# Side-chain swaps in a nanobody against a DUF771 protein

The target is a DUF771 domain-containing protein from Jeotgalicoccus, possibly a single domain of it: MSGDLSLSLHAERMFVIMSSRGDLMKQFLEVKIEVPDTHVIITKEVYEQLQSQDFTGQYYYMKDLIRLTGRSRTWLNQNFLNQPDILKRIEPFTMFPKGKGSDWIFKATGLREYLENEFLEVLKSS

The starting binder is a nanobody (VHH) of 114 residues: DVQLQESGGGLVQAGGSLRLSCAASGSVSSFSMMGWWRQAPGKEREFVARIIGGSITDLADSVKGRFTISIDSAENTLALQMNRLKPEDTAVYYCFAYRSDFYWGQGTQVTVSS

The two are predicted to dock like this:
């Protein structure tokens, strides 16, 4: 199975890696495999990172809250971030804006847990 | 122990203006958020406006372009400037402030006659 060297195509398209360092010489077969456009190749490390969903130490901002909830800034300000009981509930993982150029800051782990477990009730009440 | 006191309410003709003030028993700058809610007879409380960090403002859609919220540093008060008032703005207006808990004023009546 020397890859038939693709000699039907020309030997110069096959190559054998030779090393003057005394390494064992090996023959290689190059195979091109099309990756379907519905798929992507990633390293095992990237795959494991995606599966962990570890948000420790990450912070979210208003833009992330908009993205995660699918609600406009106006809706969030009028139906969520102005409600006394909600503000008290989210305070442990939330920093209020402090003035010019400042944004809402949410600890990612706290916000995601809240959105997963409690945010639906906010949607039902609005 | 935080006390809020509204003033500036009253009777005004439609199209007119009023300026509400809210004094706090401490510095208004000590609160992360201050604002106004209102309650018309027979209705639930309705958000009107808020100011966060003394400078970031949000207003309800029903009052945008007509109302302005600000901190008056010289008077140490929260202010709500209400222009082009409509009969549907008739309500008791409550000042609120937030610092680890919410604090509410007693309310001031605003009546807009047609």
């Amino acid at each position: 199975m020397s890859g038939d060297l693709s000699l039907s195509l020309h030997a110069e398209r096959m190559f054998v890696i030779m090393s003057s360092r005394g390494d064992l010489m090996k023959q290689f077969l190059e195979v091109k495999i099309e990756v379907p456009d519905t798929h992507v190749i990633i390293t095992k490390e990237v795959y494991e990172q995606l599966q962990s969903q570890d948000f420790t130490g990450q912070y979210y901002y208003m833009k992330d809250l908009i993205r995660l909830t699918g609600r406009s800034r106006t809706w969030l300000n009028q139906n969520f971030l102005n409600q006394p009981d909600i503000l008290k509930r989210i305070e442990p993982f939330t920093m209020f804006p402090k003035g010019k150029g400042s944004d809402w800051i949410f600890k990612a782990t706290g916000l995601r847990e809240y959105l997963e477990n409690e945010f639906l009730e906010v949607l039902k009440s609005s | 122990d935080v006390q809020l006191q509204e003033s500036g309410g009253g009777l005004v003709q439609a199209g007119g203006s009023l300026r509400l003030s809210c004094a706090a028993s401490g510095s208004v700058s000590s609160f992360s958020m201050m604002g106004w809610w209102r309650q018309a007879p027979g209705k639930e409380r309705e958000f009107v406006a808020r100011i966060i960090g003394g400078s970031i403002t949000d207003l309800a859609d029903s009052v945008k372009g007509r109302f302005t919220i600000s901190i008056d540093s010289a008077e140490n008060t929260l202010a709500l400037q209400m222009n082009r008032l409509k009969p549907e703005d008739t309500a008791v207006y409550y000042c609120f402030a937030y610092r680890s808990d919410f604090y509410w004023g007693q309310g001031t009546q605003v009546t807009v006659s047609s």

The site has a helical part, including the target's Asn77, Gln78, Leu81, Asn82, Pro84, Leu87, Lys88 and Glu91, and a loop part, including its Phe96 through Lys100 and Trp104. The nanobody meets it with all three CDR loops and some framework residues. Numbering is sequential along each chain and follows no antibody scheme.

All structures here are predicted, and every binding outcome is computed from them rather than measured. Each mutant is built on the best design so far and compared with it.

## Phe102Trp

The Phe102Trp variant of the binder loses predicted affinity. In CDR3, Phe102 packs against the target's Pro84 and Leu87. With tryptophan there, the complex has no reliable pose, so the new contacts cannot be read. The larger ring may be hard to fit against this helix.

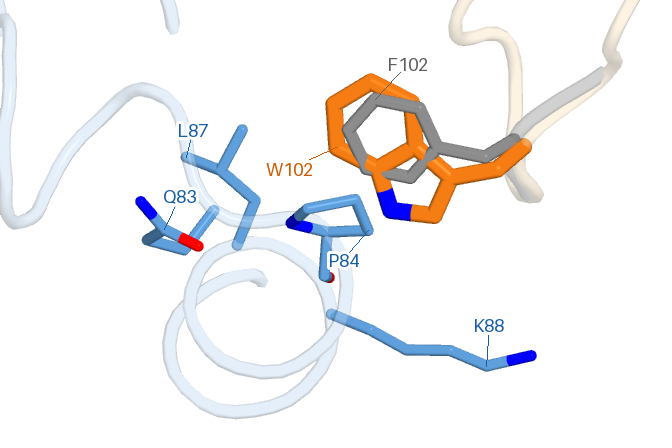
Phe102Trp laid onto the earlier design's pose, with the old side chain in gray, the new one in orange and the target's Gln83, Pro84, Leu87 and Lys88 in blue. Only one of the repeated predictions is pictured each time, with dashes for its possible hydrogen bonds; the text counts only contacts that most of the models share.

## Ser32His

Grafting Ser32His onto the best design so far improves its modelled grip on the target. Serine and histidine at this CDR1 position both rest on the target's Phe96. The partner is unchanged, but an imidazole plausibly covers more of that ring while still offering polar atoms to nearby Glu91. His32 is carried forward.

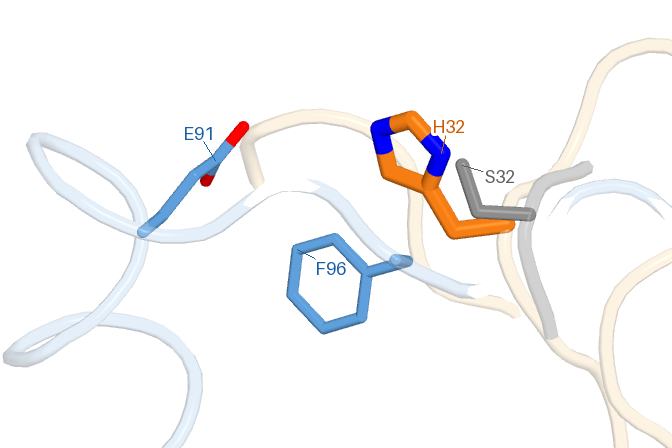
Ser32His with the target's Glu91 and Phe96.

## Ile56Pro

If Ile56Pro is introduced, binding is expected to suffer. Ile56, in CDR2, lies against Pro97 and Gly99 of the target loop, and the proline mutant cannot be placed with confidence. Proline shortens the side chain's reach and restricts the backbone, and either could disturb the fit.

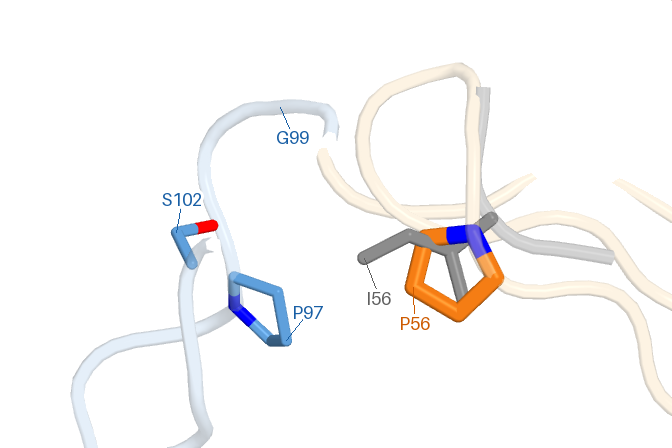
Ile56Pro with the target's Pro97, Gly99 and Ser102.

## Ile56Ser

Ile56Ser is unfavorable for predicted binding. Serine makes no lasting contact where isoleucine covers the target's Pro97 and Gly99, and new packing of the binder's Arg50 on the target's Asn77 does not compensate. Together with the proline result, this suggests that the position needs nonpolar bulk that reaches the loop.

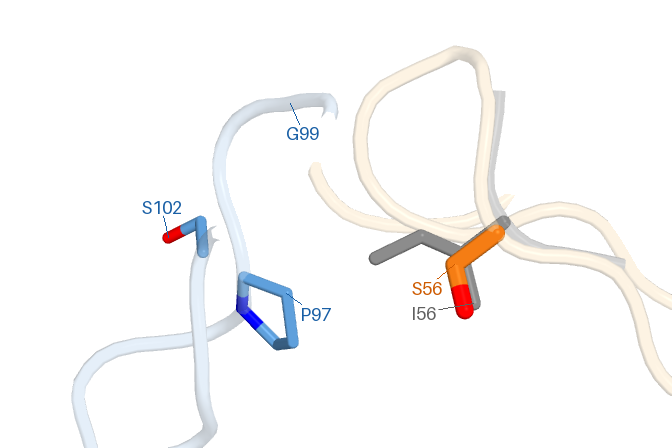
Ile56Ser with the target's Pro97, Gly99 and Ser102.

## Gly53His

The Gly53His variant is predicted to bind less well. Gly53, in CDR2, only grazes the target's Pro97, Lys98 and Gly99. Histidine hydrogen-bonds to the Pro97 backbone and packs on Pro97 and Lys98, while the binder's Ile52 picks up the target's Phe96. These added contacts do not explain the loss. Perhaps a side chain here crowds the loops or strains a backbone shape that suits glycine.

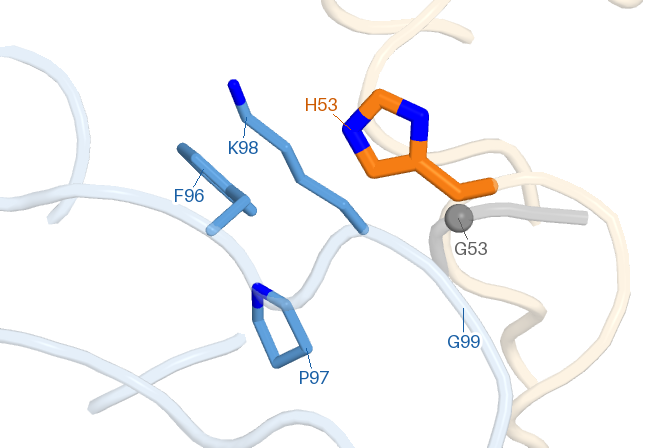
Gly53His with the target's Phe96, Pro97, Lys98 and Gly99.

## Phe102Leu

Putting Phe102Leu into the best design so far loosens its computed hold. The phenylalanine now spans the target's Pro84, Leu87 and Lys88, whereas leucine reaches only Pro84. The binder's Asp58 also stops packing on the target's Asn77. A branched side chain may sit less comfortably on this helix than a flat ring.

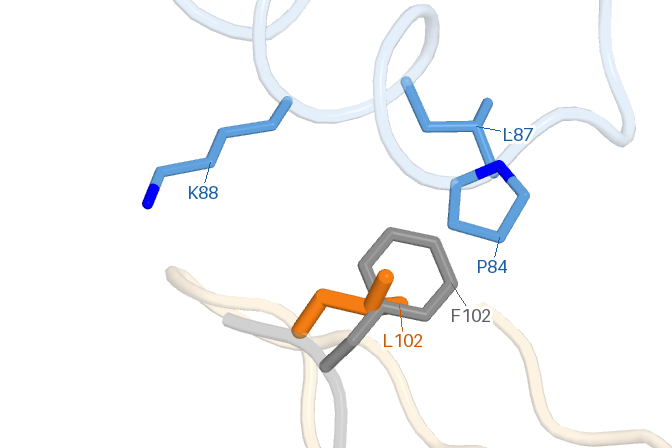
Phe102Leu with the target's Pro84, Leu87 and Lys88.

## Ile52Tyr

With Ile52Tyr, the forecast for binding is a large impairment. Ile52, in CDR2, packs on the target's Pro97, and the tyrosine mutant yields no trustworthy pose. A likely reading is that the space fits a compact aliphatic group but not a long ring with a polar tip.

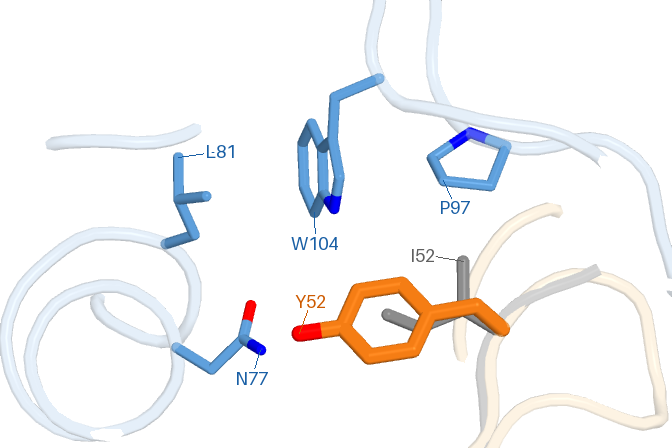
Ile52Tyr laid onto the earlier design's pose, with the target's Asn77, Leu81, Pro97 and Trp104.

## Gly53Arg

Gly53Arg is strongly unfavorable for modelled binding. Glycine just brushes the target's Pro97 to Gly99, and with arginine the placement of the binder becomes uncertain. Positive charge near the target's Lys98 might contribute, but histidine also does worse than glycine, so poor tolerance of bulk is the simpler inference.

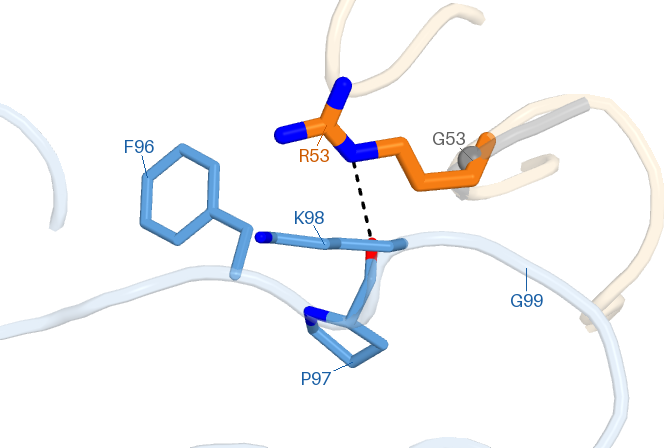
Gly53Arg with the target's Phe96, Pro97, Lys98 and Gly99.

## Tyr98Phe

The Tyr98Phe variant gains a great deal of predicted affinity. In the best design so far, this CDR3 tyrosine hydrogen-bonds to the backbone of the target's Leu87 and packs on Leu87, Glu91 and Phe96. Phenylalanine gives up the bond, keeps the packing and adds Lys88. Elsewhere, the binder's Arg50 and Asp58 lose contacts with the target's Asn77.

Burying a hydroxyl means stripping away its water, a cost that a hydrogen bond does not always repay. The plain ring probably settles better among these largely nonpolar surfaces. Phe98 is kept.

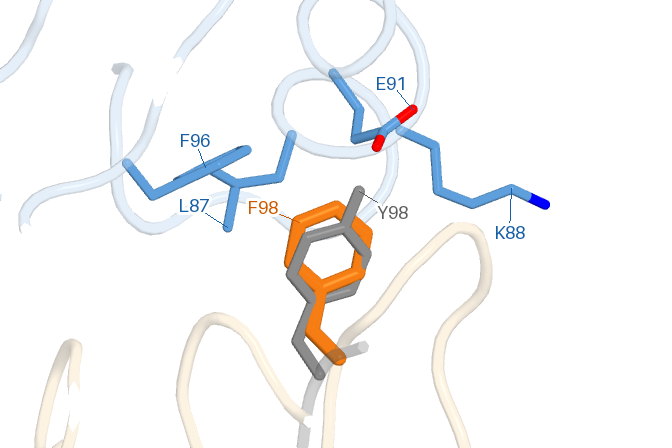
Tyr98Phe with the target's Leu87, Lys88, Glu91 and Phe96.

## His32Phe

Grafting on His32Phe greatly weakens the modelled grip. At this stage His32 both packs on the target's Phe96 and hydrogen-bonds to its Glu91, and phenylalanine can only do the packing. The binder's Trp37 and Arg50 gain contacts with the target's Asn82 and Asn77 respectively, while its Phe102 leaves the target's Lys88. Since histidine outperforms both serine and phenylalanine, the position seems to reward a ring that is also polar.

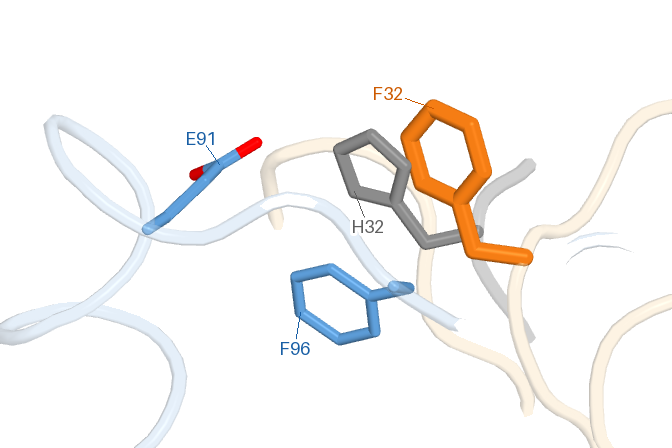
His32Phe with the target's Glu91 and Phe96.

## Asp58Ser

If Asp58Ser is introduced, predicted binding falls sharply. Asp58, in CDR2, is hardly in contact with the target's Asn77, while serine hydrogen-bonds to its Asn82. The changes around it may matter more. The binder's Arg50 loses its bond to the Leu81 backbone and its packing on Asn82, bonding to Asn77 and Asn82 instead. The binder's Ile52 gains the target's Trp104, and its Phe102 loses Lys88. The aspartate's charge may help position Arg50, though the contacts do not establish this.

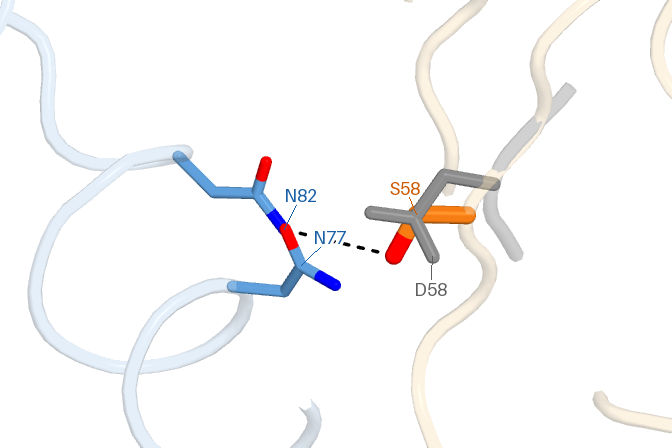
Asp58Ser with the target's Asn77 and Asn82.

## Arg50Lys

Arg50Lys is highly unfavorable for computed binding. Arg50, in CDR2, hydrogen-bonds to the backbone of the target's Leu81 and packs on Asn82. Lysine does both and adds a bond to the Asn77 backbone. The binder's Met33 and Ile52 gain the target's Trp104, and its Phe102 loses Lys88. Little here accounts for so large a drop. Both residues are positive, so arginine's flat guanidinium, which donates bonds in several directions, may be what counts.

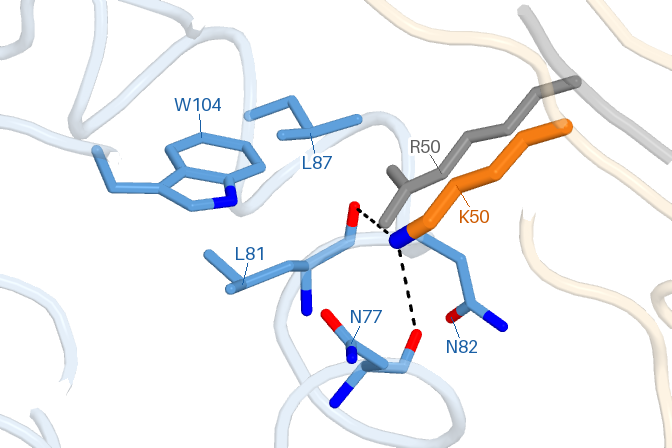
Arg50Lys with the target's Asn77, Leu81, Asn82, Leu87 and Trp104.

## Ser55Gln

The Ser55Gln variant keeps roughly the same predicted affinity. Both residues at this CDR2 position hydrogen-bond to the backbone of the target's Lys100, and glutamine also lies against Gly99. The extra contact may just offset the cost of ordering a longer side chain. Ser55 stays.

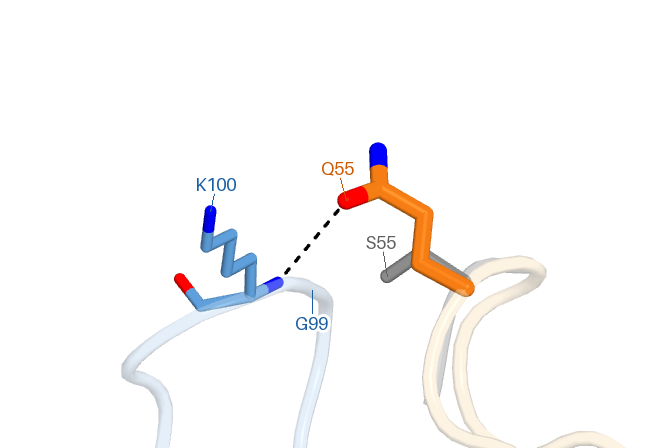
Ser55Gln with the target's Gly99 and Lys100.

## Asp58Gly

Adding Asp58Gly to the best design so far loosens its modelled grip considerably. Aspartate's faint touch on the target's Asn77 gives way to no stable contact. The binder's Ile52 gains the target's Trp104, but its Met33, Arg50 and Trp104 lose their links to the target's Phe96, Leu81 backbone and Pro84 respectively. Serine and glycine both remove the charge and both unsettle Arg50, which supports an indirect, organizing role for Asp58.

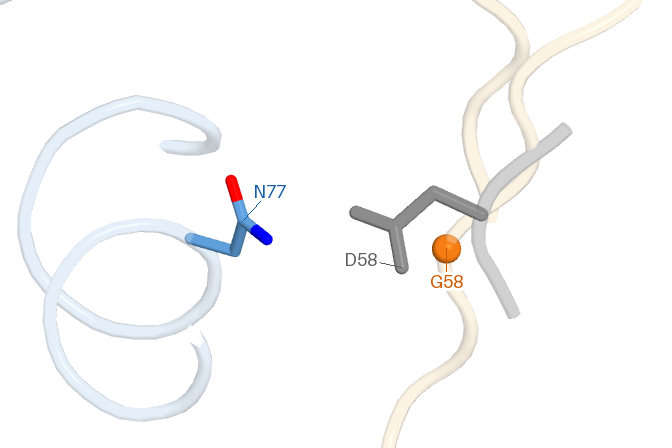
Asp58Gly with the target's Asn77.

## Phe102Tyr

With Phe102Tyr, essentially no change in binding is expected. Tyrosine retains phenylalanine's packing on the target's Pro84 and Lys88 and lets go of Leu87. The hydroxyl appears tolerated, and the Leu87 contact seems dispensable from this position. The swap is not kept.

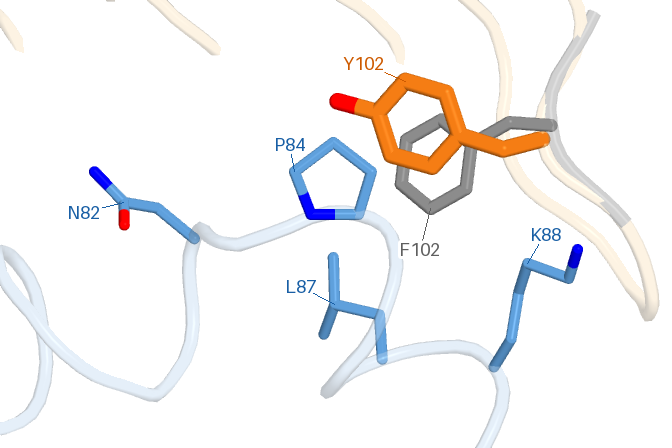
Phe102Tyr with the target's Asn82, Pro84, Leu87 and Lys88.

## Phe102Ala

Phe102Ala is favorable for predicted binding. The ring's packing on the target's Pro84, Leu87 and Lys88 shrinks to a light touch on Pro84, and the interface rearranges. The binder's Trp37 gains the target's Gln83, and its Ile52 gains the target's Trp104. Its Arg50 trades the Leu81 backbone bond for one to Asn82, and its Met33 leaves the target's Phe96.

A methyl group may let the nanobody reseat itself. Size alone is not the rule, since leucine and tryptophan both do worse than phenylalanine, albeit in earlier designs. Ala102 is kept.

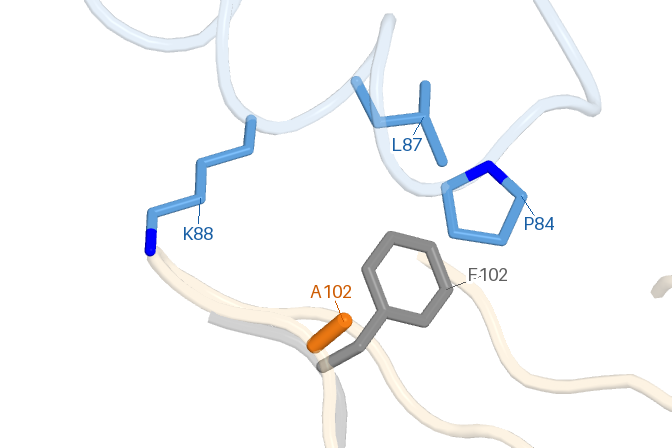
Phe102Ala with the target's Pro84, Leu87 and Lys88.

## The resulting design

The best design overall is Ser32His/Tyr98Phe/Phe102Ala: DVQLQESGGGLVQAGGSLRLSCAASGSVSSFHMMGWWRQAPGKEREFVARIIGGSITDLADSVKGRFTISIDSAENTLALQMNRLKPEDTAVYYCFAFRSDAYWGQGTQVTVSS

Its modelled interface is confident, and it is predicted to bind far better than the starting nanobody.

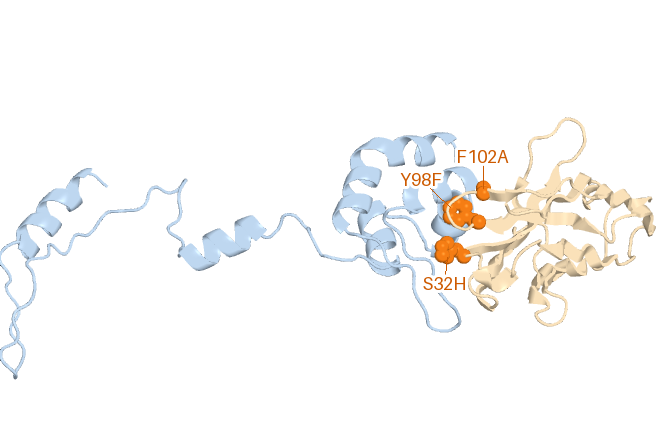
The whole final complex, with the target in pale blue, the binder in pale orange and the side chains that differ from the start as orange spheres.

## What this target wants from a binder

The predictions favor nonpolar cover for the target's Leu87 and Phe96. The binder's Phe98 reaches both, along with Lys88 and Glu91, and does much better without a hydroxyl. Beside it, position 32 prefers histidine's polar ring against the target's Phe96, although the bond to Glu91 is not seen in every model, including the final one. At position 102 alanine does best, with phenylalanine and tyrosine acceptable.

Against the target's loop, the models favor isoleucines at binder positions 52 and 56 to pack on Pro97, glycine at 53, and serine or glutamine at 55 to bond to the Lys100 backbone. Against the polar helix, they favor keeping the binder's Arg50 and Asp58, which in the final design both bond to the target's Asn82, with Asp58 also reaching Gln78.

The binder's Met33, Trp37, Phe47, Phe96 and Trp104 add packing, its Leu59 backbone bonds to the target's Gln78, and its Asp101 forms a salt bridge with Lys88. None of these is varied, so their preferences remain untested.

The predictions argue against bulky replacements at binder positions 52 and 53, proline or serine at 56, phenylalanine at 32, lysine at 50, serine or glycine at 58, and tryptophan or leucine at 102. They also caution against judging a swap by its new contacts alone: both Tyr98Phe and Phe102Ala improve the modelled binding by taking atoms away.